# Mutating a nanobody against a Haloferax volcanii protein

The target is the halobacterial output domain-containing protein from Haloferax volcanii.

Target sequence: MEDRSFPDTDTETVRVQFENGPVFRVSKGLSLREIVAHLLTPGLDEELESTLEELHSAAERQAKNGVEPDFTVLLDGVPADFDTTIDSEGLTQIRILKDAD

Starting nanobody, numbered sequentially rather than by an antibody scheme: QVQLQESGGGLVQPGGSLTLSCAASGYTDSIDIMGWFRQAPGKENEGVAAIRYYGDRTTYADSVKGRFTISRDNAKDTVYLRMNSLKPEDTAIYYCASYVRVPGPLIHREYWGQGTQVTVSS

Predicted complex (target, then binder):
């Protein structure tokens, strides 16, 4: 699917969407960890704040203490870790899969 | 926290004119770009025109150059799309969209209006 967007003066951006939430345009090549950290700004997005806090805390625990999260992050349905970079043109959907029935 | 409200759509004959408005409300201080997309039945979303919040830079799709003009009233946080010489091919739902700057390198949050129908038919 071709992504038709406004003419953009920034040379390389990609689109990401957490679950069914808002769409963000971010620099190409940022890792999931970096994107979460940048979007976790107080008051920026009340709908995603708890999800971003959970992701950020899990990424910090993994980096500092080696503790793996009890969930899986899916990028367009494909499991990914926090160091996965997002480079795909078009929209990347980010979903959180927790162990539940 | 930006809401976009389109207005000005309707039914018009070929060769006619319409002006669309898009009013932004909420936390508008970080708006970077506003503009218009359109989607005709069975077709992909197409960028039509855009304007920077600061400065006078505008851009247009080739299919509308010379016929459409985008402008902005800074005092009202409103963007206008003046559409002249309308053709049946311009029939579509027109969406206002805004790219709002968020902290971080080159990060925008997209906001979209609900759309306004433009129908060009005899």
């Amino acid at each position: 699917m071709e992504d038709r967007s406004f003419p953009d003066t920034d040379t390389e951006t990609v689109r990401v969407q957490f679950e069914n939430g808002p769409v963000f345009r971010v620099s190409k090549g940022l890792s999931l960890r970096e994107i979460v950290a940048h979007l976790l700004t107080p008051g920026l997005d009340e709908e995603l704040e708890s999800t971003l806090e959970e992701l950020h805390s899990a990424a910090e625990r993994q980096a500092k203490n080696g503790v793996e999260p009890d969930f899986t992050v899916l990028l367009d349905g494909v499991p990914a870790d926090f160091d996965t970079t997002i480079d795909s043109e078009g929209l990347t959907q980010i979903r959180i899969l927790k162990d539940a029935d | 926290q930006v809401q976009l409200q389109e207005s000005g759509g309707g039914l018009v004959q070929p060769g006619g004119s319409l002006t669309l408005s898009c009013a932004a409300s909420g936390y508008t201080d970080s708006i970077d770009i506003m503009g218009w997309f359109r989607q005709a039945p069975g077709k992909e979303n197409e960028g039509v025109a855009a304007i920077r919040y600061y400065g006078d830079r505008t851009t247009y799709a080739d299919s509308v150059k010379g016929r459409f003009t985008i402008s902005r009233d800074n005092a009202k946080d409103t963007v206008y799309l003046r559409m002249n010489s309308l053709k049946p091919e311009d029939t579509a739902i027109y969406y206002c969209a805004s790219y709002v700057r968020v902290p971080g390198p080159l990060i925008h949050r997209e906001y979209w209006g609900q759309g306004t129908q433009v129908t060009v038919s005899s």

All structures and binding outcomes here are computed predictions, not measurements.

## 1. Y99F + I107T + R109M

Is Y99F + I107T + R109M likely to hurt binding relative to the starting nanobody, the initial baseline?

Prediction: Yes, it likely hurts, and the baseline stays. In the binder's CDR3 loop, Y99 loses the hydroxyl suited to its hydrogen bond with target R25. I107, which lies against target V26 and H38, becomes smaller and polar, and R109 loses the charge that pairs with target D45. The variant has no reliable modelled position, and no single mutation can be blamed.

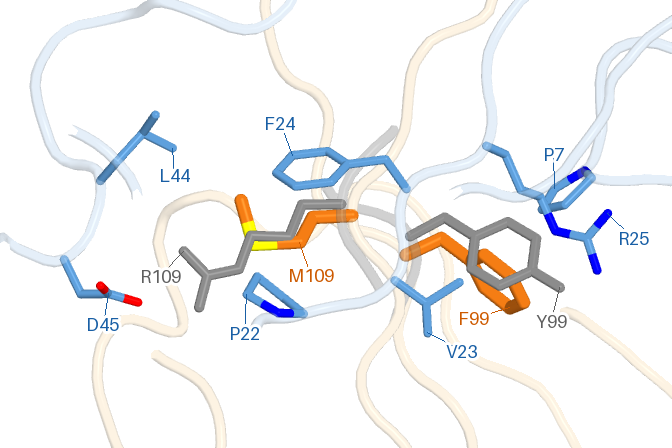
R109M and Y99F near target P22, F24, R25 and D45, with old side chains gray, new ones orange and target residues blue. Here and below, any dashes link polar atoms that lie close in one sampled model; a bond that most other predictions lack is treated as absent in the text.

## 2. M34S + L106E + E110M

Is M34S + L106E + E110M bad news for predicted binding?

Prediction: Yes, very bad news. The variant cannot be placed with confidence and is dropped. Binder M34 and L106 only graze the target, whereas E110 forms salt bridges with target R15 and R25. Neutral methionine cannot replace those bridges, making E110M the leading suspect, though it is not tested alone.

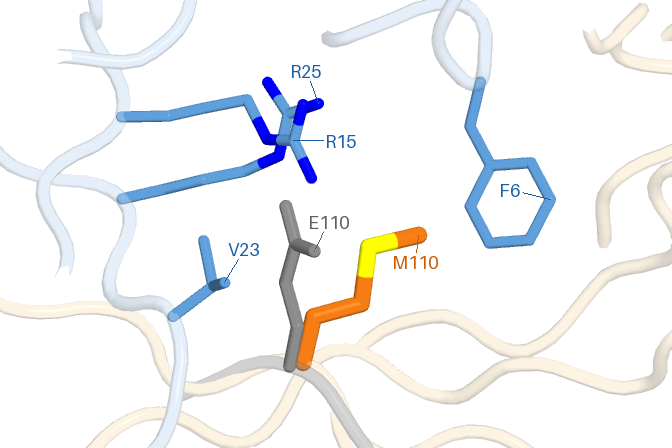
E110M, laid onto the baseline pose, beside target R15, V23 and R25.

## 3. G104T

Is the nanobody expected to bind worse than the baseline after G104T?

Prediction: Yes, far worse, so glycine stays. Binder G104, in CDR3, only brushes target H38, and the variant's placement is uncertain, so contacts do not explain the result. The loop may need a backbone bend that glycine allows and branched threonine resists.

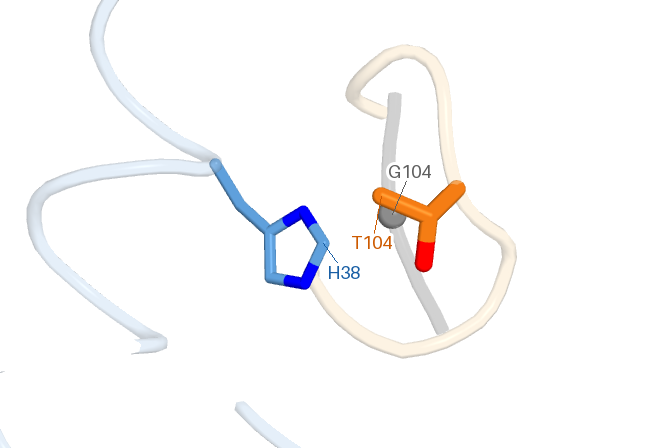
G104T beside target H38.

## 4. I107V + H108Y + R109Y

Does I107V + H108Y + R109Y show enhanced predicted affinity over the baseline?

Prediction: No, it is greatly diminished, with no dependable complex, and the variant is discarded. In the baseline, binder I107 meets target V26 and H38, binder H108 pairs backbones with target R25, and binder R109 contacts target P22, F24 and D45. Shortening one side chain and adding two tyrosines may disturb this whole stretch of CDR3.

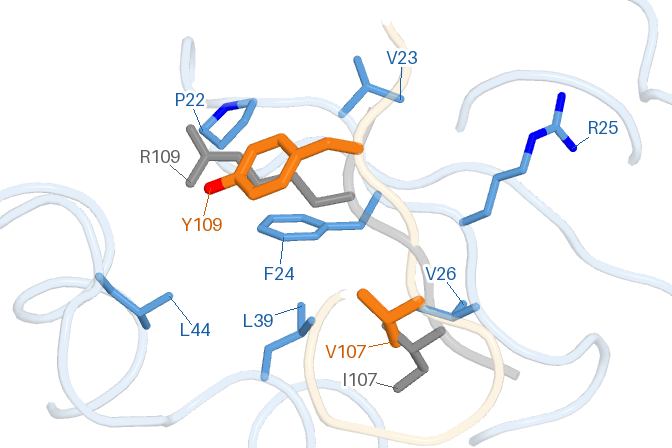
R109Y and I107V near target P22, F24, V26 and L39.

## 5. Y99L

Does Y99L strengthen the binder's modelled hold on the target?

Prediction: No, binding stays roughly where it was, and the baseline keeps tyrosine. Leucine gives up the hydrogen bond to target R25 but still rests against F6 and R25. This suggests that the ring and hydrogen bond are dispensable here if packing is preserved.

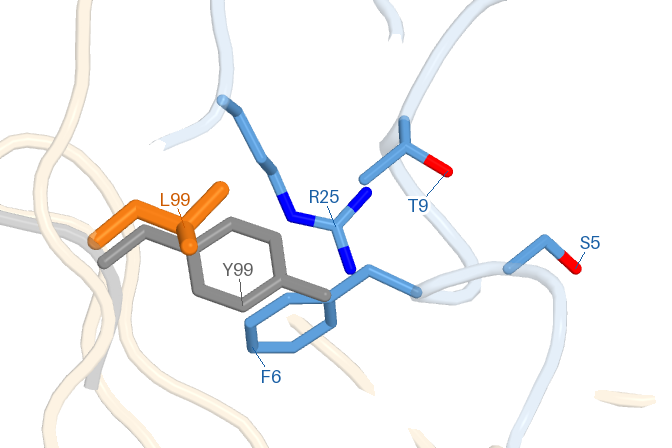
Y99L beside target F6 and R25.

## 6. P103V

Is P103V likely to hurt the interaction?

Prediction: No, it should help, and this variant becomes the baseline. In CDR3, proline touches target T41, while valine meets target H38 instead. Binder L106 takes over from P105 against H38 and gains a backbone hydrogen bond to target S27, and binder I107 reaches target F24. Removing proline's backbone constraint may let the loop settle more snugly.

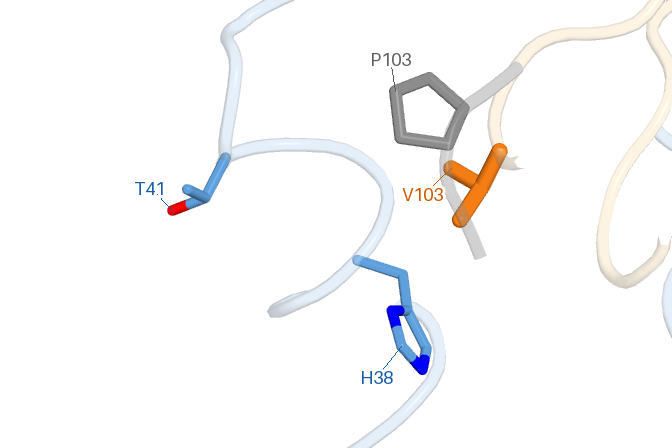
P103V with target H38 and T41.

## 7. P105Y

Does P105Y spell bad news for modelled binding?

Prediction: Yes, very bad news, and proline is retained. Binder P105 makes only glancing contact with target S27, and the variant yields no trustworthy arrangement, so contacts offer little explanation. A bulky aromatic ring may be hard to accommodate in this part of CDR3.

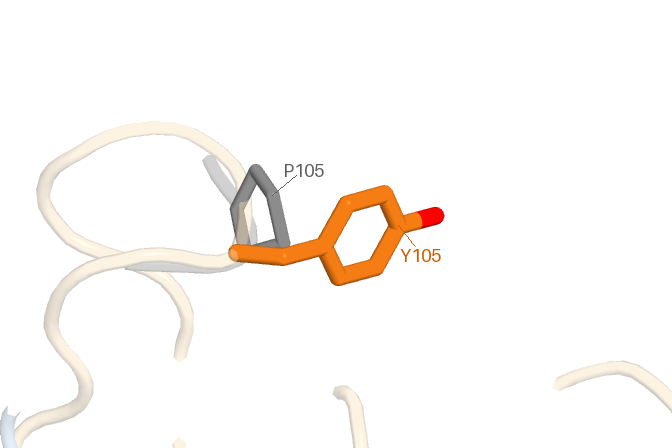
P105Y, with no target residue close enough to be drawn.

## 8. A50M + I107Q

Is A50M + I107Q predicted to make a worse binder than the baseline?

Prediction: Yes, a far worse one, which has no clear binding position and is set aside. Binder A50, in CDR2, sits against target F6, where methionine may cause crowding. Binder I107 occupies a largely nonpolar patch of target F24, V26, H38 and L39, probably a poor home for polar glutamine. Either mutation could be responsible.

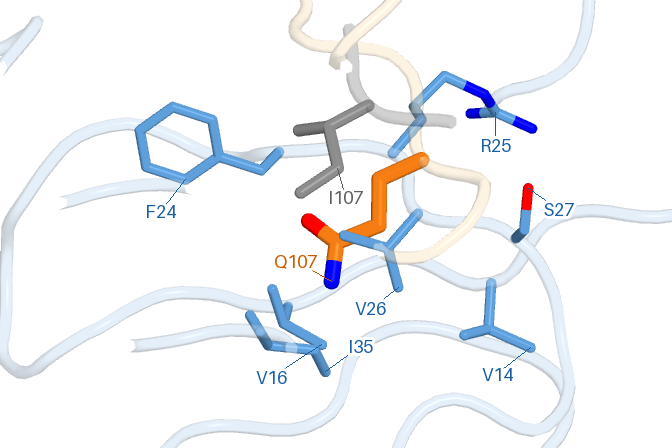
I107Q, laid onto the baseline pose, near target F24, V26 and I35.

## 9. S30G + R109E

Does S30G + R109E enhance computed affinity over the baseline?

Prediction: No, it is sharply diminished, and the baseline stands. Binder S30, in CDR1, has no consistent target contact, but R109 lies on target P22 and F24 and forms a salt bridge with target D45. Reversing its charge could turn attraction into repulsion, although the variant's structure is too uncertain to show this.

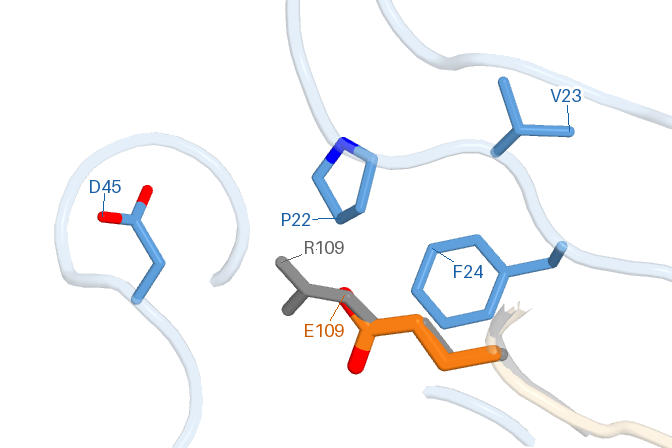
R109E near target P22, F24 and D45.

## 10. I33V + A50F + Y99K

Does I33V + A50F + Y99K strengthen the predicted grip on the target?

Prediction: No, binding gets much weaker, and none of these mutations is kept. Binder I33, A50 and Y99, one from each CDR, surround target F6, so changing them together may spoil its pocket. Lysine also brings positive charge to a position beside target R25. Without a reliable complex, both explanations remain inferences.

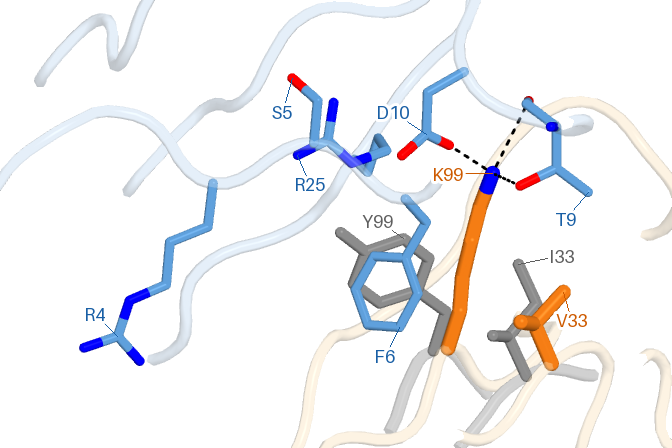
Y99K and I33V near target R4, F6 and R25.

## 11. I33F + I107V

Is the nanobody expected to be a poorer binder after I33F + I107V?

Prediction: Yes, much poorer, and the baseline is unchanged. Phenylalanine may crowd target F6, which binder I33 already touches, while valine offers less surface than I107 to target F24, V26, H38 and L39. The new contacts are unresolved, and the two effects cannot be separated.

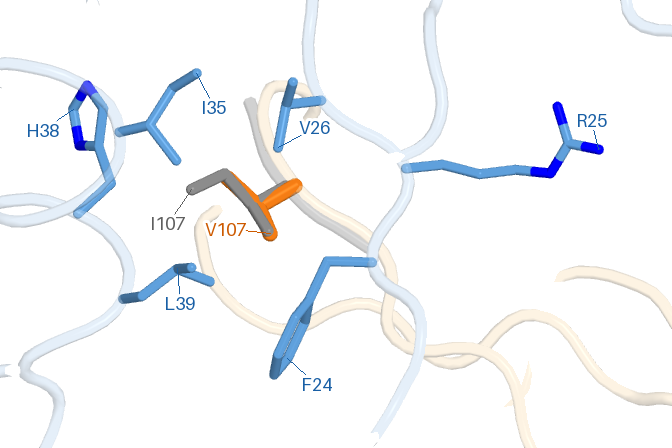
I107V among target F24, V26, H38 and L39.

## 12. R109I

Does the R109I variant have higher modelled affinity than the baseline?

Prediction: No, it is far lower, with no well-defined complex, so arginine stays. Binder R109 lays its long side chain along target P22 and F24 and pairs its charge with target D45. Isoleucine is shorter, branched and neutral, so nonpolar character alone appears insufficient here.

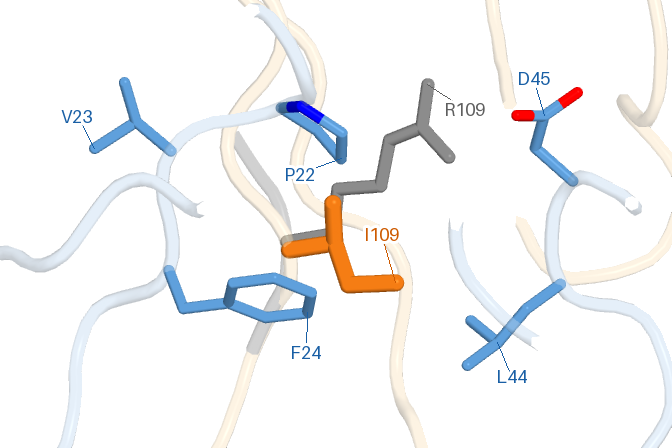
R109I beside target P22, F24 and D45.

## 13. Y54R + Y99E + P105D

Is Y54R + Y99E + P105D likely to harm the interaction?

Prediction: No, it should help, and all three mutations enter the baseline. Binder E99 loses tyrosine's hydrogen bond to the backbone of target R4, but still touches F6 and forms a salt bridge with R25. Binder R54, in CDR2, and D105 make no lasting target contact. Elsewhere, binder N45 gains packing against target R4, while binder L106 and E110 lose theirs against target H38 and R25, respectively. The new charge pair is a plausible cause, but it is not isolated.

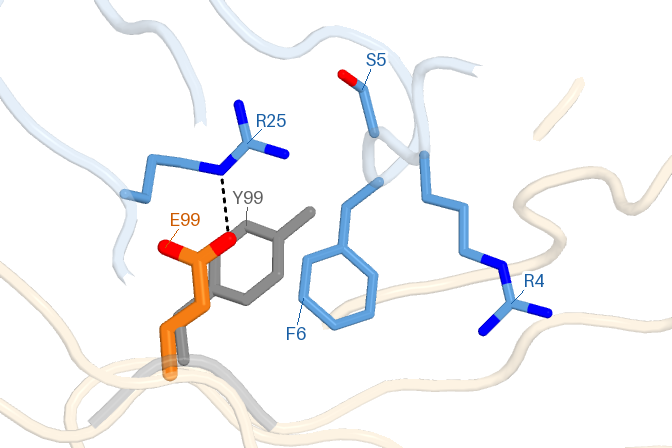
Y99E with target R4, F6 and R25.

## 14. S98D + I107T

Is S98D + I107T bad news for computed binding?

Prediction: Yes, very bad news. The variant finds no convincing fit and is dropped. Binder S98, in CDR3, skims target F6, so aspartate may put a charge in nonpolar surroundings. Threonine probably covers target F24, V26, H38 and L39 less well than I107 does. Both mutations may contribute.

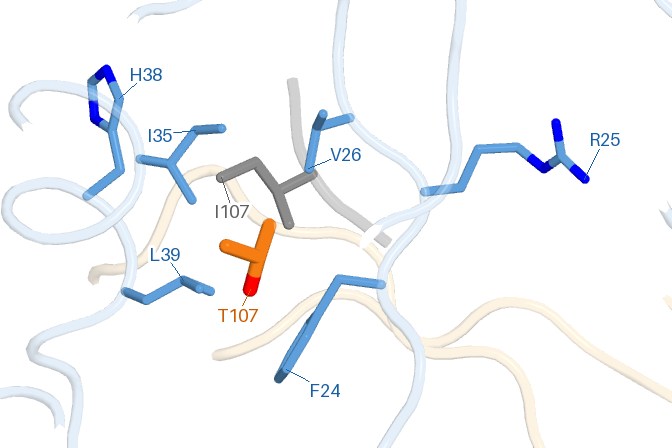
I107T, laid onto the baseline pose, among target F24, V26, H38 and L39.

## 15. H108D

Is binding expected to be worse than the baseline's after H108D?

Prediction: Yes, far worse, so histidine remains. Binder H108 shares a backbone hydrogen bond with target R25, which aspartate could in principle also make. That contact does not explain the loss, and the variant's geometry is uncertain. Aspartate may disfavor the extended shape needed to pair with a target strand.

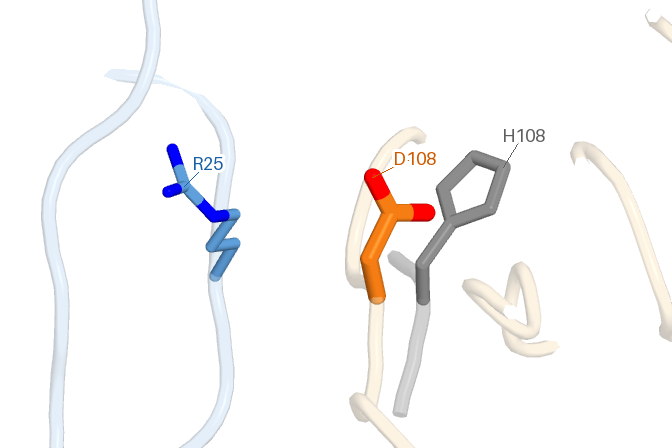
H108D beside target R25.

## 16. I33D

Does I33D show enhanced predicted affinity over the baseline?

Prediction: No, it is diminished, and isoleucine is kept. Binder I33 presses against target F6, whereas aspartate hardly reaches it. Binder T59 also loses its hydrogen bond to the backbone of target P7. A short, charged side chain probably makes a poor wall for the pocket around an aromatic ring.

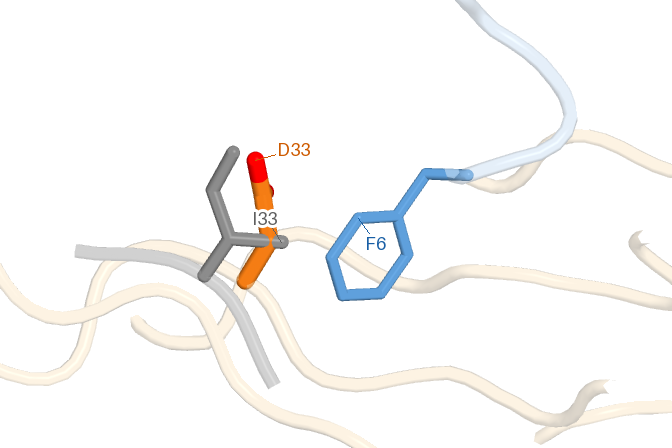
I33D beside target F6.

## 17. E99L + L106F

Does E99L + L106F strengthen the binder's modelled hold?

Prediction: No, binding gets much weaker, and the baseline stays. Binder L99 contacts target F6 and R25 but cannot form the salt bridge, and binder A50 loses contact with F6. Binder F106 keeps the backbone bond to target S27 and adds packing against H38, as binder E110 does against R25. These gains apparently do not compensate. The lost charge may matter, although the bulk of F106 could also contribute.

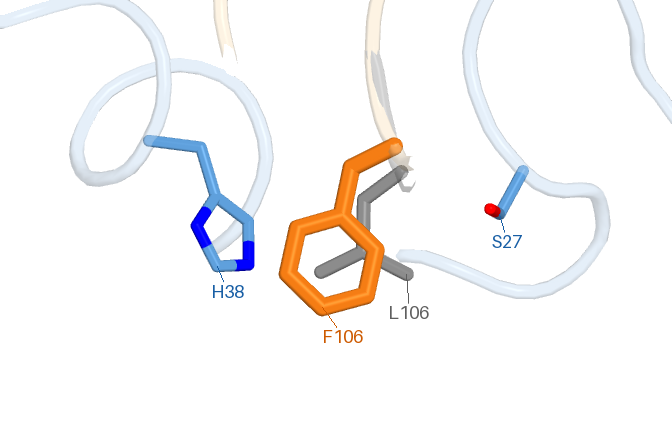
L106F with target S27 and H38.

## 18. S30G + V103A

Is S30G + V103A likely to hurt the interaction?

Prediction: No, it should help, and the variant becomes the baseline. Binder position 30 has no stable target contact before or after. A103 keeps valine's contact with target H38, binder L106 regains packing there, and binder I107 reaches target I35. The smaller alanine may let CDR3 sit closer to this helix, though an indirect effect of S30G is possible.

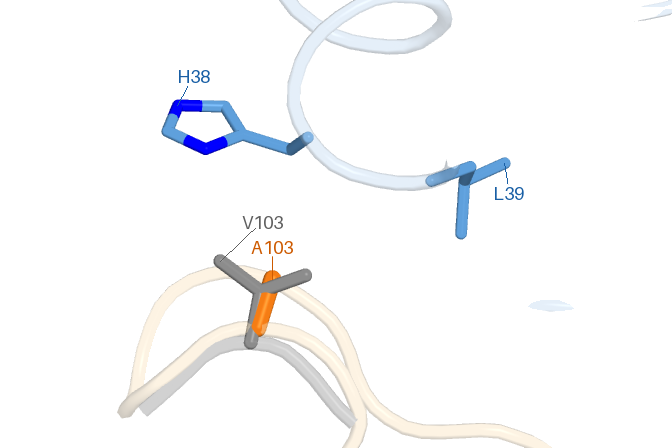
V103A near target H38 and L39.

## The resulting design and its lessons

Variant 18 is the best overall and is predicted to bind far better than the starting nanobody, with moderate confidence in its modelled interface. Relative to the start, it carries S30G + Y54R + Y99E + P103A + P105D.

Final sequence: QVQLQESGGGLVQPGGSLTLSCAASGYTDGIDIMGWFRQAPGKENEGVAAIRYRGDRTTYADSVKGRFTISRDNAKDTVYLRMNSLKPEDTAIYYCASEVRVAGDLIHREYWGQGTQVTVSS

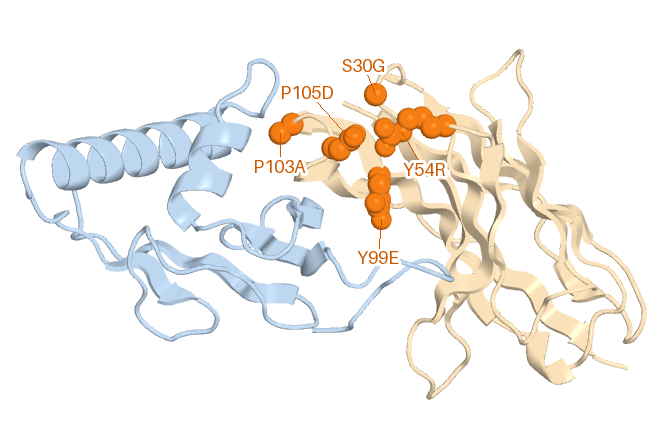
The whole final complex, with the target pale blue, the binder pale orange and side chains that differ from the start as orange spheres.

The predictions favor a CDR3 that runs along a target strand, with binder L106, H108 and E110 pairing backbones with target S27, R25 and V23. Acidic side chains at binder 99 and 110 suit target R25, and E110 also reaches R15. Isoleucine at binder 107 covers target F24, V26, L30, I35, H38 and L39. Every variant replacing it fares worse, though always alongside other mutations. Arginine is favored at binder 109, against target P22 and F24. Its salt bridge to D45 is absent from the final model, so its shape may matter as well as its charge.

The predictions also favor a close-fitting, mostly nonpolar pocket for target F6, formed by binder I33, F37, A50 and A97 together with E99. Near target H38, they favor small residues, with alanine at binder 103 and glycine at 104.

The binder mutations they most clearly discourage are aspartate at 33 or 108, threonine at 104, tyrosine at 105 and isoleucine at 109. Less directly, combined variants argue against adding bulk around target F6, making binder 107 smaller or more polar, and removing the negative charges that face target R15 and R25.